User: The target is a STAS domain-containing protein from Streptomyces.

Target sequence: MLLVTHRSDRAVVIALRGEVDLESVEPLRLALDREARQGGVPVVLDLSAVGFADTAMINVLLRARPGLGDRLRLAAPSALVMRLLRVLSLDEVFTIRAGRAACLDV

Starting nanobody, numbered sequentially along the chain: EVQLVESGGGLVQPGGSLTLSCAASGSLISGYDMAWYRQAPGKKRELVAGIFLGGNPVYMDSVKGRFTISRDNAKNSVYLQMNSLRAEDTAVYYCAALKLTRNIDDYWGQGTLVTVSS

Predicted complex (target, then binder):
Amino acid sequence: MLLVTHRSDRAVVIALRGEVDLESVEPLRLALDREARQGGVPVVLDLSAVGFADTAMINVLLRARPGLGDRLRLAAPSALVMRLLRVLSLDEVFTIRAGRAACLDV
Amino acid sequence: EVQLVESGGGLVQPGGSLTLSCAASGSLISGYDMAWYRQAPGKKRELVAGIFLGGNPVYMDSVKGRFTISRDNAKNSVYLQMNSLRAEDTAVYYCAALKLTRNIDDYWGQGTLVTVSS
């Protein structure tokens, strides 16, 4: 799993690529924990290149909610990731949009 | 294939406590993400608490600090300790076993009713 962070004065975009599971999730946890300590701008998690995710990713996202609140936005989850969220009844818990730009119009 | 049976629901006064149990059969729960869901009349089923593989338990904001999920693999069972119950906790509570690999398998119990009323 690859993680790239792009910072601006309008948002932080965290782009993920590959598979997010128990063995690969730690960089995401650290990135979200870091952003929780810095206030102000939206944190957009770009999931467009995530081919697989399991509850390891969901656990990290749920644990990040107290620190990030409505700053955390999920961009472009794949059909598989959307199915995971729907099975867990979390598709209305997170802010989910079709792309990075839509995450900034919230 | 996993079969789940919930028990422990009932009528309780506000501020009271209940423990829900979920007994599993057909397969061991040690390989599953386990969760409690609830559905109030006229509302969508919602996650209450989860005990996922590889992570600490998670709780929705509405129950954090009041509810505790636990797992006992030796008894093949999952529990939800509910304290400081409120009227808005009234719902049918469901236990779920989830195997979320390349194939998504989910198994659900029949539910147990919790009513919080004076």
């Amino acid at each position: 799993m690859l993680l790239v962070t792009h910072r601006s004065d309008r948002a932080v975009v965290i782009a993920l690529r590959g598979e997010v599971d128990l063995e690969s999730v730690e960089p995401l946890r650290l990135a979200l924990d870091r952003e929780a300590r810095q206030g102000g701008v939206p944190v957009v998690l770009d999931l467009s290149a995530v081919g697989f995710a399991d509850t390891a990713m969901i656990n990290v996202l749920l644990r990040a909610r107290p620190g990030l609140g409505d700053r955390l936005r999920l961009a472009a989850p794949s059909a598989l990731v959307m199915r995971l969220l729907r099975v867990l009844s979390l598709d209305e818990v997170f802010t989910i949009r079709a792309g990075r730009a839509a995450c900034l119009d919230v | 294939e996993v079969q789940l049976v919930e028990s422990g629901g009932g009528l309780v006064q506000p501020g009271g406590s209940l423990t829900l149990s979920c007994a599993a059969s057909g397969s061991l729960i040690s390989g599953y993400d386990m969760a409690w869901y609830r559905q109030a009349p006229g509302k969508k089923r919602e996650l209450v608490a989860g005990i996922f593989l590889g992570g600490n338990p998670v709780y929705m904001d509405s129950v954090k600090g009041r509810f505790t999920i636990s797992r006992d693999n030796a008894k093949n069972s999952v529990y939800l300790q509910m304290n400081s119950l409120r009227a808005e906790d009234t719902a049918v509570y469901y236990c779920a076993a989830l195997k979320l690999t390349r194939n998504i398998d989910d198994y659900w119990g029949q539910g147990t009713l919790v009513t919080v009323s004076s």

Advisor: All structures and binding effects described here are computed predictions, not measurements.

User: What happens with L98W and T101M in CDR3?

Advisor: The candidate ranks about level with the starting design, which remains the template. Binder Leu98 only grazes the target's Val87 and Leu88, whereas the larger tryptophan rests against Thr55 and Leu88. Methionine, like threonine, hardly reaches target Phe52. Neighboring CDR3 residues both gain and lose contacts, so the changes may cancel out.

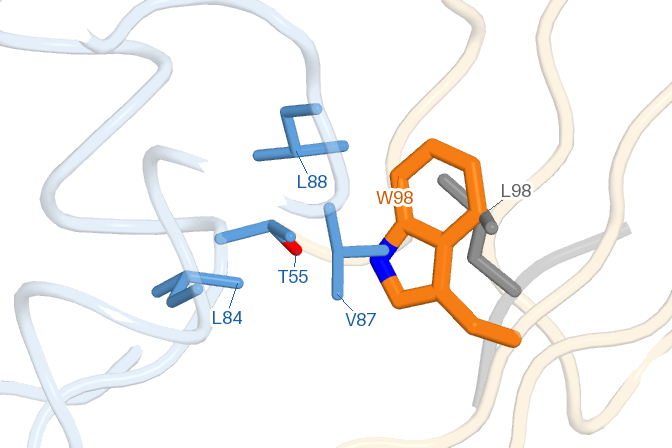
L98W near target Thr55 and Leu88, with the old side chain gray, the new one orange and target residues blue. These views use one predicted model apiece and draw its polar contacts as dashes; the text counts only contacts that most of the models share.

User: How about G55Q in CDR2 with R102Y in CDR3?

Advisor: This pair ranks far lower, and its pose is uncertain. In the template, Gly55 just brushes target Asn59, while Arg102 forms a salt bridge with target Glu19 and lies against target Phe52. Tyrosine cannot supply that positive charge, which may contribute to the drop.

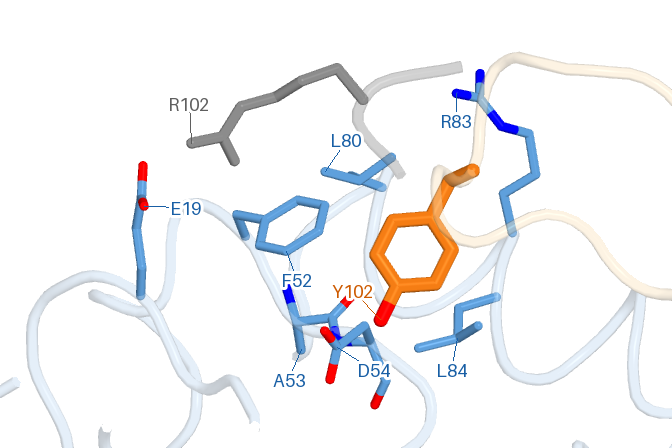
R102Y overlaid on the template's pose, near target Glu19 and Phe52.

User: And D33Y in CDR1 with F52L in CDR2?

Advisor: That makes a poorer predicted binder. The binder's Asp33 and Phe52 both touch Thr55 on a target helix, and the aspartate also hydrogen-bonds to it. No reliable pose emerges, but enlarging one side chain while shrinking the other could spoil this shared fit.

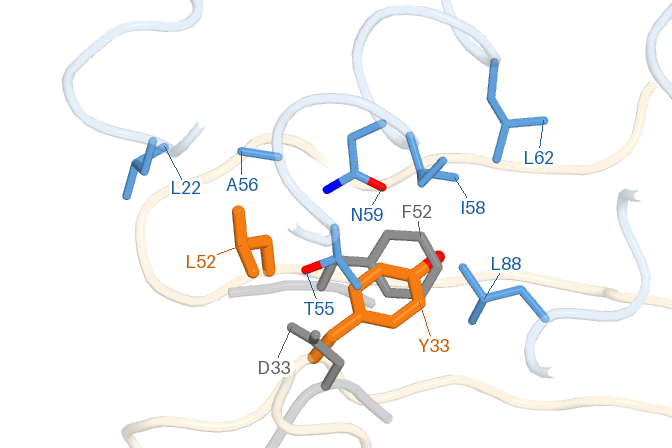
D33Y and F52L around target Thr55, Ile58 and Asn59.

User: What do F52E and T101V do?

Advisor: They are expected to reduce affinity sharply. The model cannot place the candidate with confidence, though glutamate would put a charge where a nonpolar ring meets target Thr55. Valine removes the hydroxyl of binder Thr101, which scarcely touches the target.

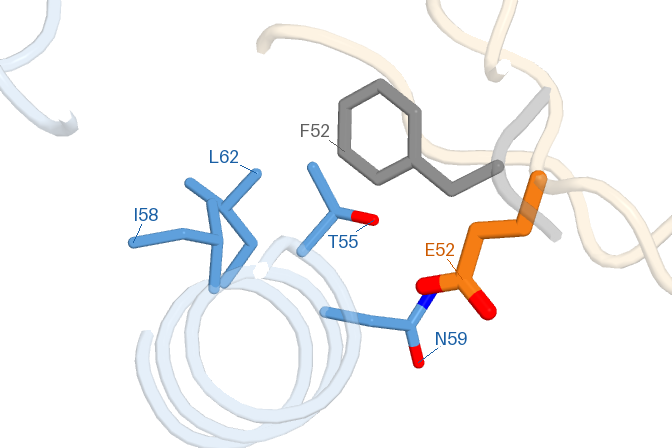
F52E overlaid on the template's pose, near target Thr55 and Ile58.

User: What about F52H and V58E, both in CDR2?

Advisor: By the model, this candidate is much less likely to bind. Binder Val58 nestles against Asn59, Leu62 and Arg63 of the target. Glutamate might in principle pair with that arginine, but no dependable pose supports this. A charge beside the leucine and a more polar ring at binder position 52 may both be costly.

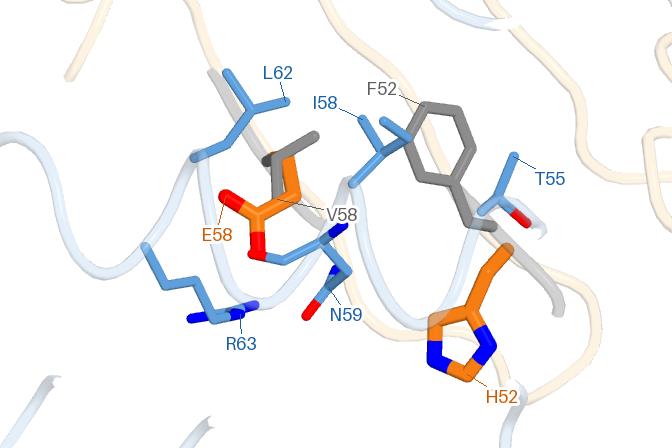
F52H and V58E overlaid on the template's pose, near target Thr55, Leu62 and Arg63.

User: Suppose both become tyrosine, with F52Y and V58Y?

Advisor: The ranking again falls steeply, with no clear pose. One replacement adds only a hydroxyl, while the other swaps compact valine for a large ring. Either might crowd the target helix carrying Thr55 and Leu62.

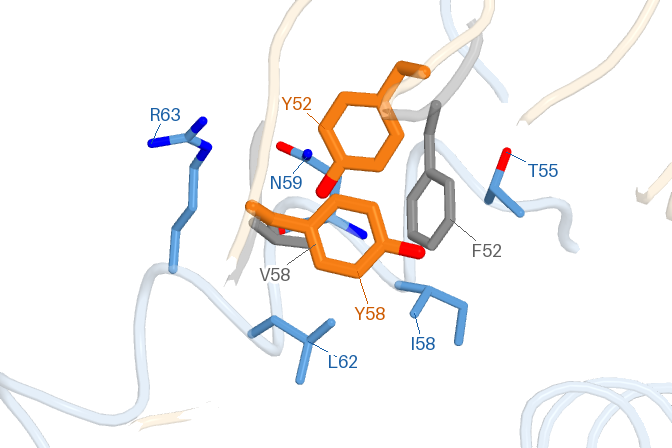
F52Y and V58Y overlaid on the template's pose, near target Thr55, Asn59 and Leu62.

User: And F52I with V58W?

Advisor: This is a much poorer predicted binder. Its placement is unresolved, but both side chains remain hydrophobic, which suggests that shape matters along this target helix as well as greasiness.

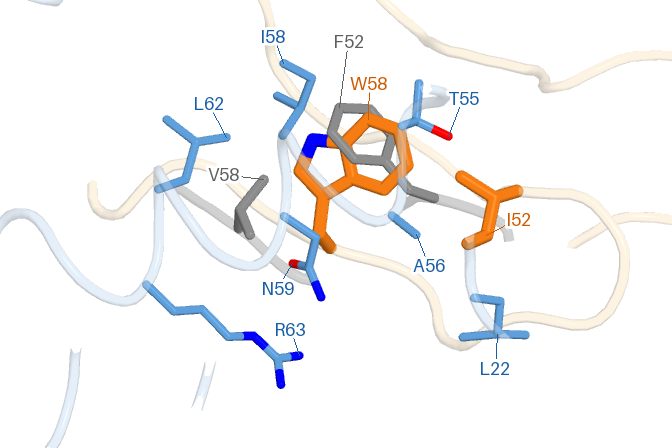
F52I and V58W beside target Thr55, Asn59 and Leu62.

User: How do N56D in CDR2 and L100Y in CDR3 fare?

Advisor: Predicted affinity is essentially unchanged, so the template stays. Binder Asp56 keeps the backbone hydrogen bond to target Asn59 and trades the one to Arg63 for a salt bridge. Tyr100 retains target Leu84 but exchanges Thr55 and Leu88 for Asp54. Binder Leu53 also picks up target Asp54 and Ala56, so new contacts alone do not ensure a higher rank.

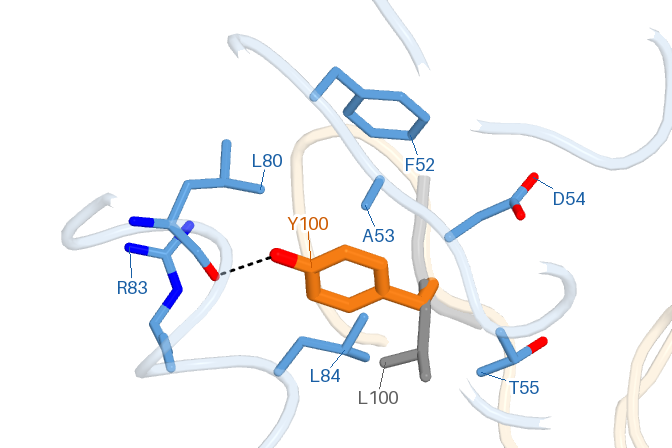
L100Y among target Asp54, Thr55 and Leu84.

User: What if L100Y comes with F52Y instead?

Advisor: Then the candidate ranks far lower and lacks a trustworthy pose. Since Tyr100 is tolerated alongside N56D, suspicion falls on F52Y. The binder's ring beside target Thr55 may have no room for a hydroxyl.

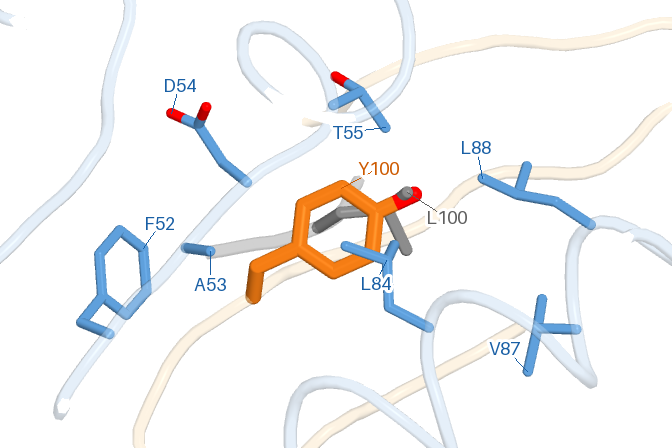
L100Y with target Thr55, Leu84 and Leu88.

User: What about G55Q with I104T in CDR3?

Advisor: These are expected to enhance affinity greatly, and the candidate becomes the template. Where glycine has no side chain, Gln55 reaches target Leu22 and Ala56 and hydrogen-bonds to target Thr55. The smaller Thr104 keeps isoleucine's contact with target Val87 but gives up Arg83.

Elsewhere, binder Tyr37 gains a hydrogen bond to the backbone of target Val87, and binder Arg102 gains a backbone hydrogen bond with target Arg83. Binder Phe52 takes over from Leu100 against target Leu88, and binder Leu47 leaves target Leu90. Glutamine's added reach is a plausible cause, though neither replacement is tested alone. Its presence here also points to R102Y as the likelier liability in the earlier pairing.

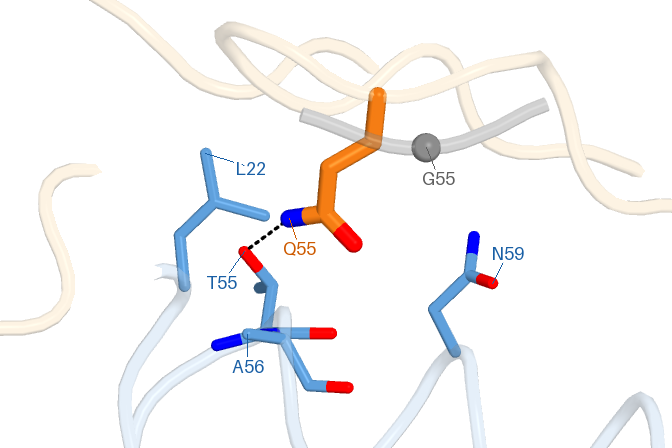
G55Q beside target Leu22, Thr55 and Ala56.

User: On this template, what do P57Q in CDR2 and T104Y do?

Advisor: They make binding much less likely, by the model. Binder Gln57 keeps proline's backbone hydrogen bond to target Arg63. Tyr104 trades target Val87 for Arg83 and Leu84 and hydrogen-bonds to the backbone of target Leu80. However, binder Gln55 loses its contact with target Leu22 and its hydrogen bond to Thr55, and binder Phe52 parts from target Leu88. Removing the rigid proline may loosen CDR2, or tyrosine may shift the whole binder.

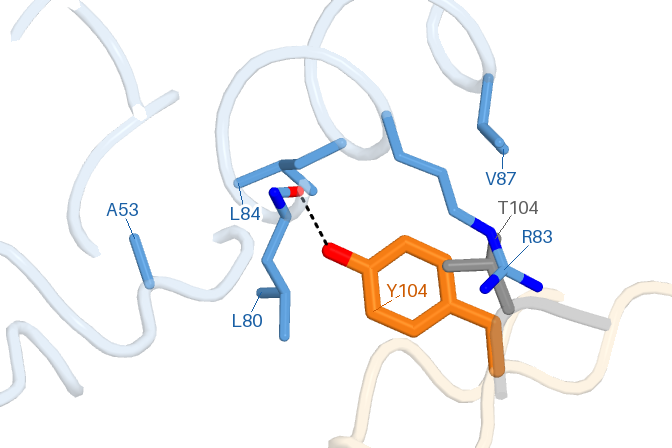
T104Y near target Leu80, Arg83 and Leu84.

User: And L100I with T104W?

Advisor: This candidate ranks higher, so both replacements join the template. Ile100 keeps leucine's contact with target Leu84 and adds Asp54. Trp104 spreads across target Arg83, Leu84 and Val87, where threonine meets only Val87. Binder Leu47 gains target Leu88, while binder Arg102 loses its backbone hydrogen bond to target Arg83. Broader coverage of this partly hydrophobic helix may explain the gain, but the credit belongs to the pair.

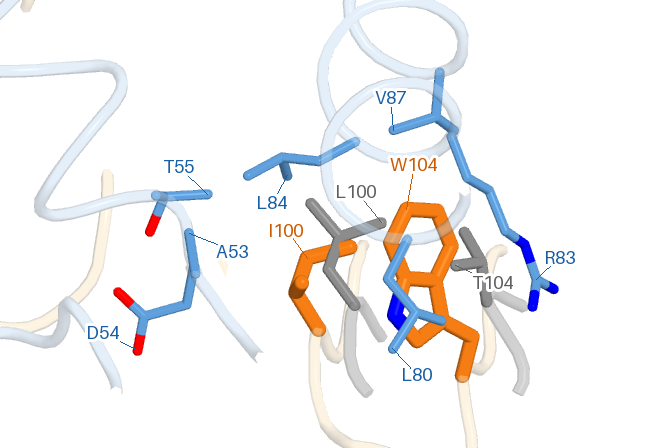
L100I and T104W against target Asp54, Arg83, Leu84 and Val87.

User: How does F52Y with R102P compare?

Advisor: It ranks far below the template, with no settled pose. Binder Phe52 touches both Thr55 and Leu88 of the target in this template, and a hydroxyl may fit badly there. Proline also removes the charge that pairs with target Glu19 and could distort CDR3.

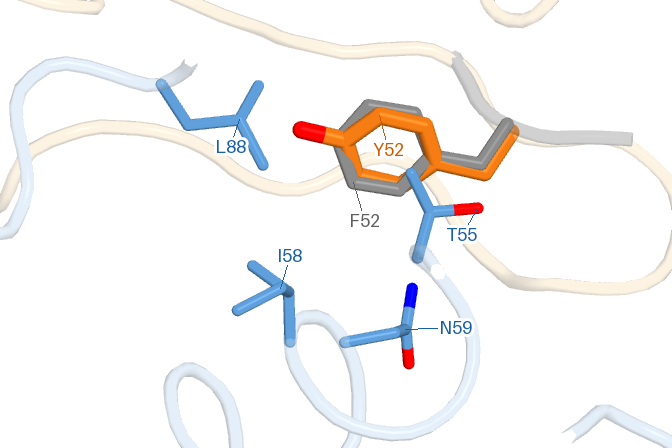
F52Y overlaid on the template's pose, near target Thr55 and Leu88.

User: What of F52S and G54M in CDR2?

Advisor: A large loss of affinity is expected. Serine is probably too small to fill the ring's place, and methionine adds bulk where binder Gly54 only skims target Leu22. Without a reliable pose, both explanations are tentative.

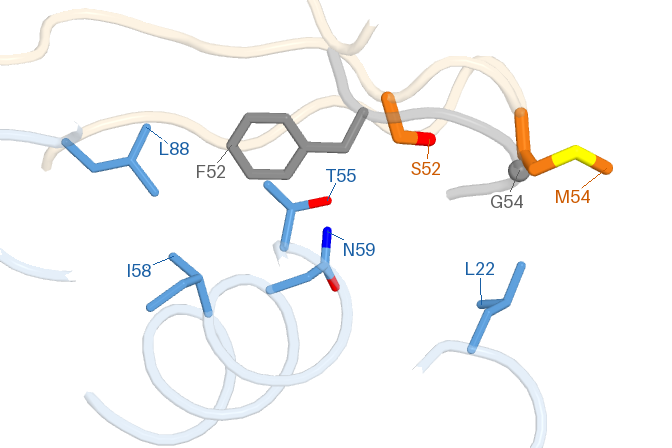
F52S and G54M overlaid on the template's pose, near target Leu22, Thr55 and Leu88.

User: And D33Y with W104E?

Advisor: The result is a far poorer predicted binder, of uncertain placement. Tyrosine may disrupt the hydrogen bond from binder Asp33 to target Thr55. Glutamate could complement target Arg83, but it lacks tryptophan's broad surface for covering target Leu84 and Val87.

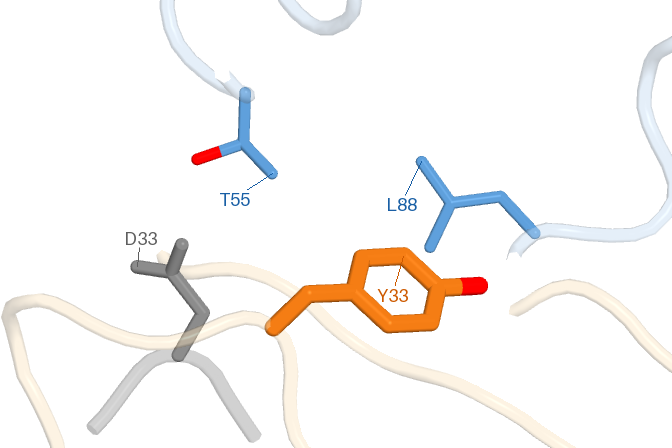
D33Y beside target Thr55 and Leu88.

User: What if W104E is paired with F52V?

Advisor: That also ranks much lower, and the model finds no convincing pose. Both replacements remove aromatic rings, plausibly weakening the packing over target Thr55, Leu84, Val87 and Leu88.

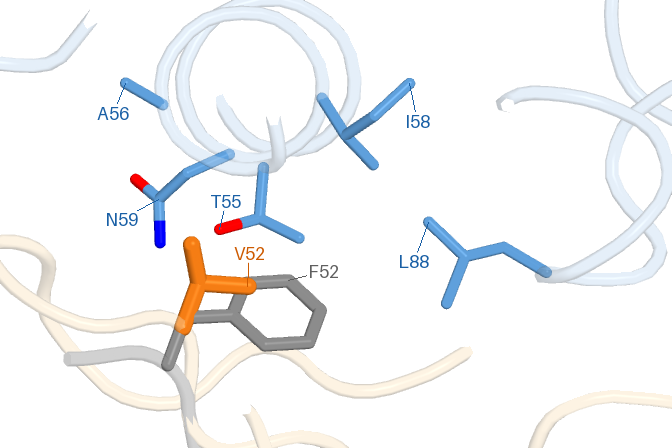
F52V overlaid on the template's pose, near target Thr55 and Leu88.

User: How about D33L and R102I?

Advisor: Binding becomes far less likely, by the model. The pose is undetermined, but these nonpolar side chains cannot reproduce aspartate's hydrogen bond to target Thr55 or arginine's salt bridge with target Glu19, which may account for the fall.

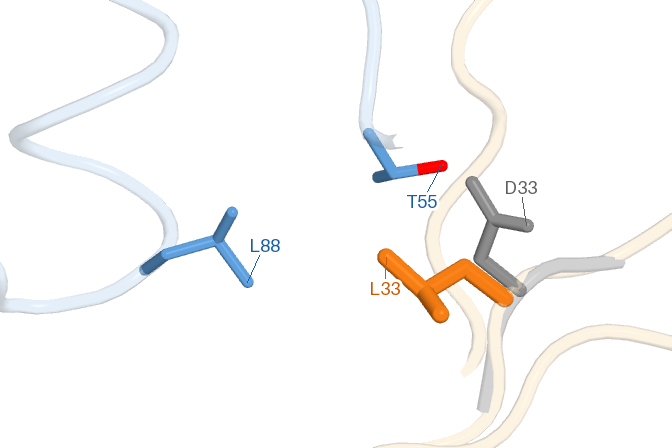
D33L overlaid on the template's pose, near target Thr55 and Leu88.

User: Which candidate ranks highest overall?

Advisor: The one carrying G55Q, L100I and I104W relative to the start. It ranks far above the starting design, and its interface is predicted with confidence.

Its sequence: EVQLVESGGGLVQPGGSLTLSCAASGSLISGYDMAWYRQAPGKKRELVAGIFLGQNPVYMDSVKGRFTISRDNAKNSVYLQMNSLRAEDTAVYYCAALKITRNWDDYWGQGTLVTVSS

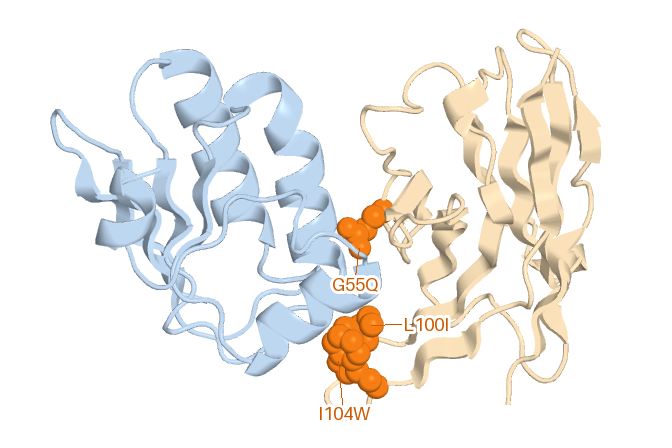
The whole final complex, with the target pale blue, the binder pale orange and the side chains that differ from the start as orange spheres.

User: What does this target want from a binder?

Advisor: The predictions favor surrounding target Thr55 with the binder's hydrogen-bonding Asp33 and Gln55 and the plain aromatic ring of its Phe52. Nearby, they favor CDR2 backbone hydrogen bonds to target Asn59 and Arg63, with compact Val58 against target Leu62. In CDR3, the preferred combination is hydrophobic Ile100 and broad Trp104 around target Leu84, plus positively charged Arg102 for target Glu19. The framework takes part too: Tyr37, Leu47 and Met60 cover the target's Val87, Leu88, Leu90 and Val93, while Lys44 and Asp61 pair with target Glu92 and Arg65.

On the binder, the predictions disfavor replacing Phe52, even with tyrosine, losing Asp33 or Arg102, putting bulk or charge at position 58, and placing glutamate at 104. Changing Pro57 also looks risky. Because every candidate carries paired replacements, each of these preferences is an inference.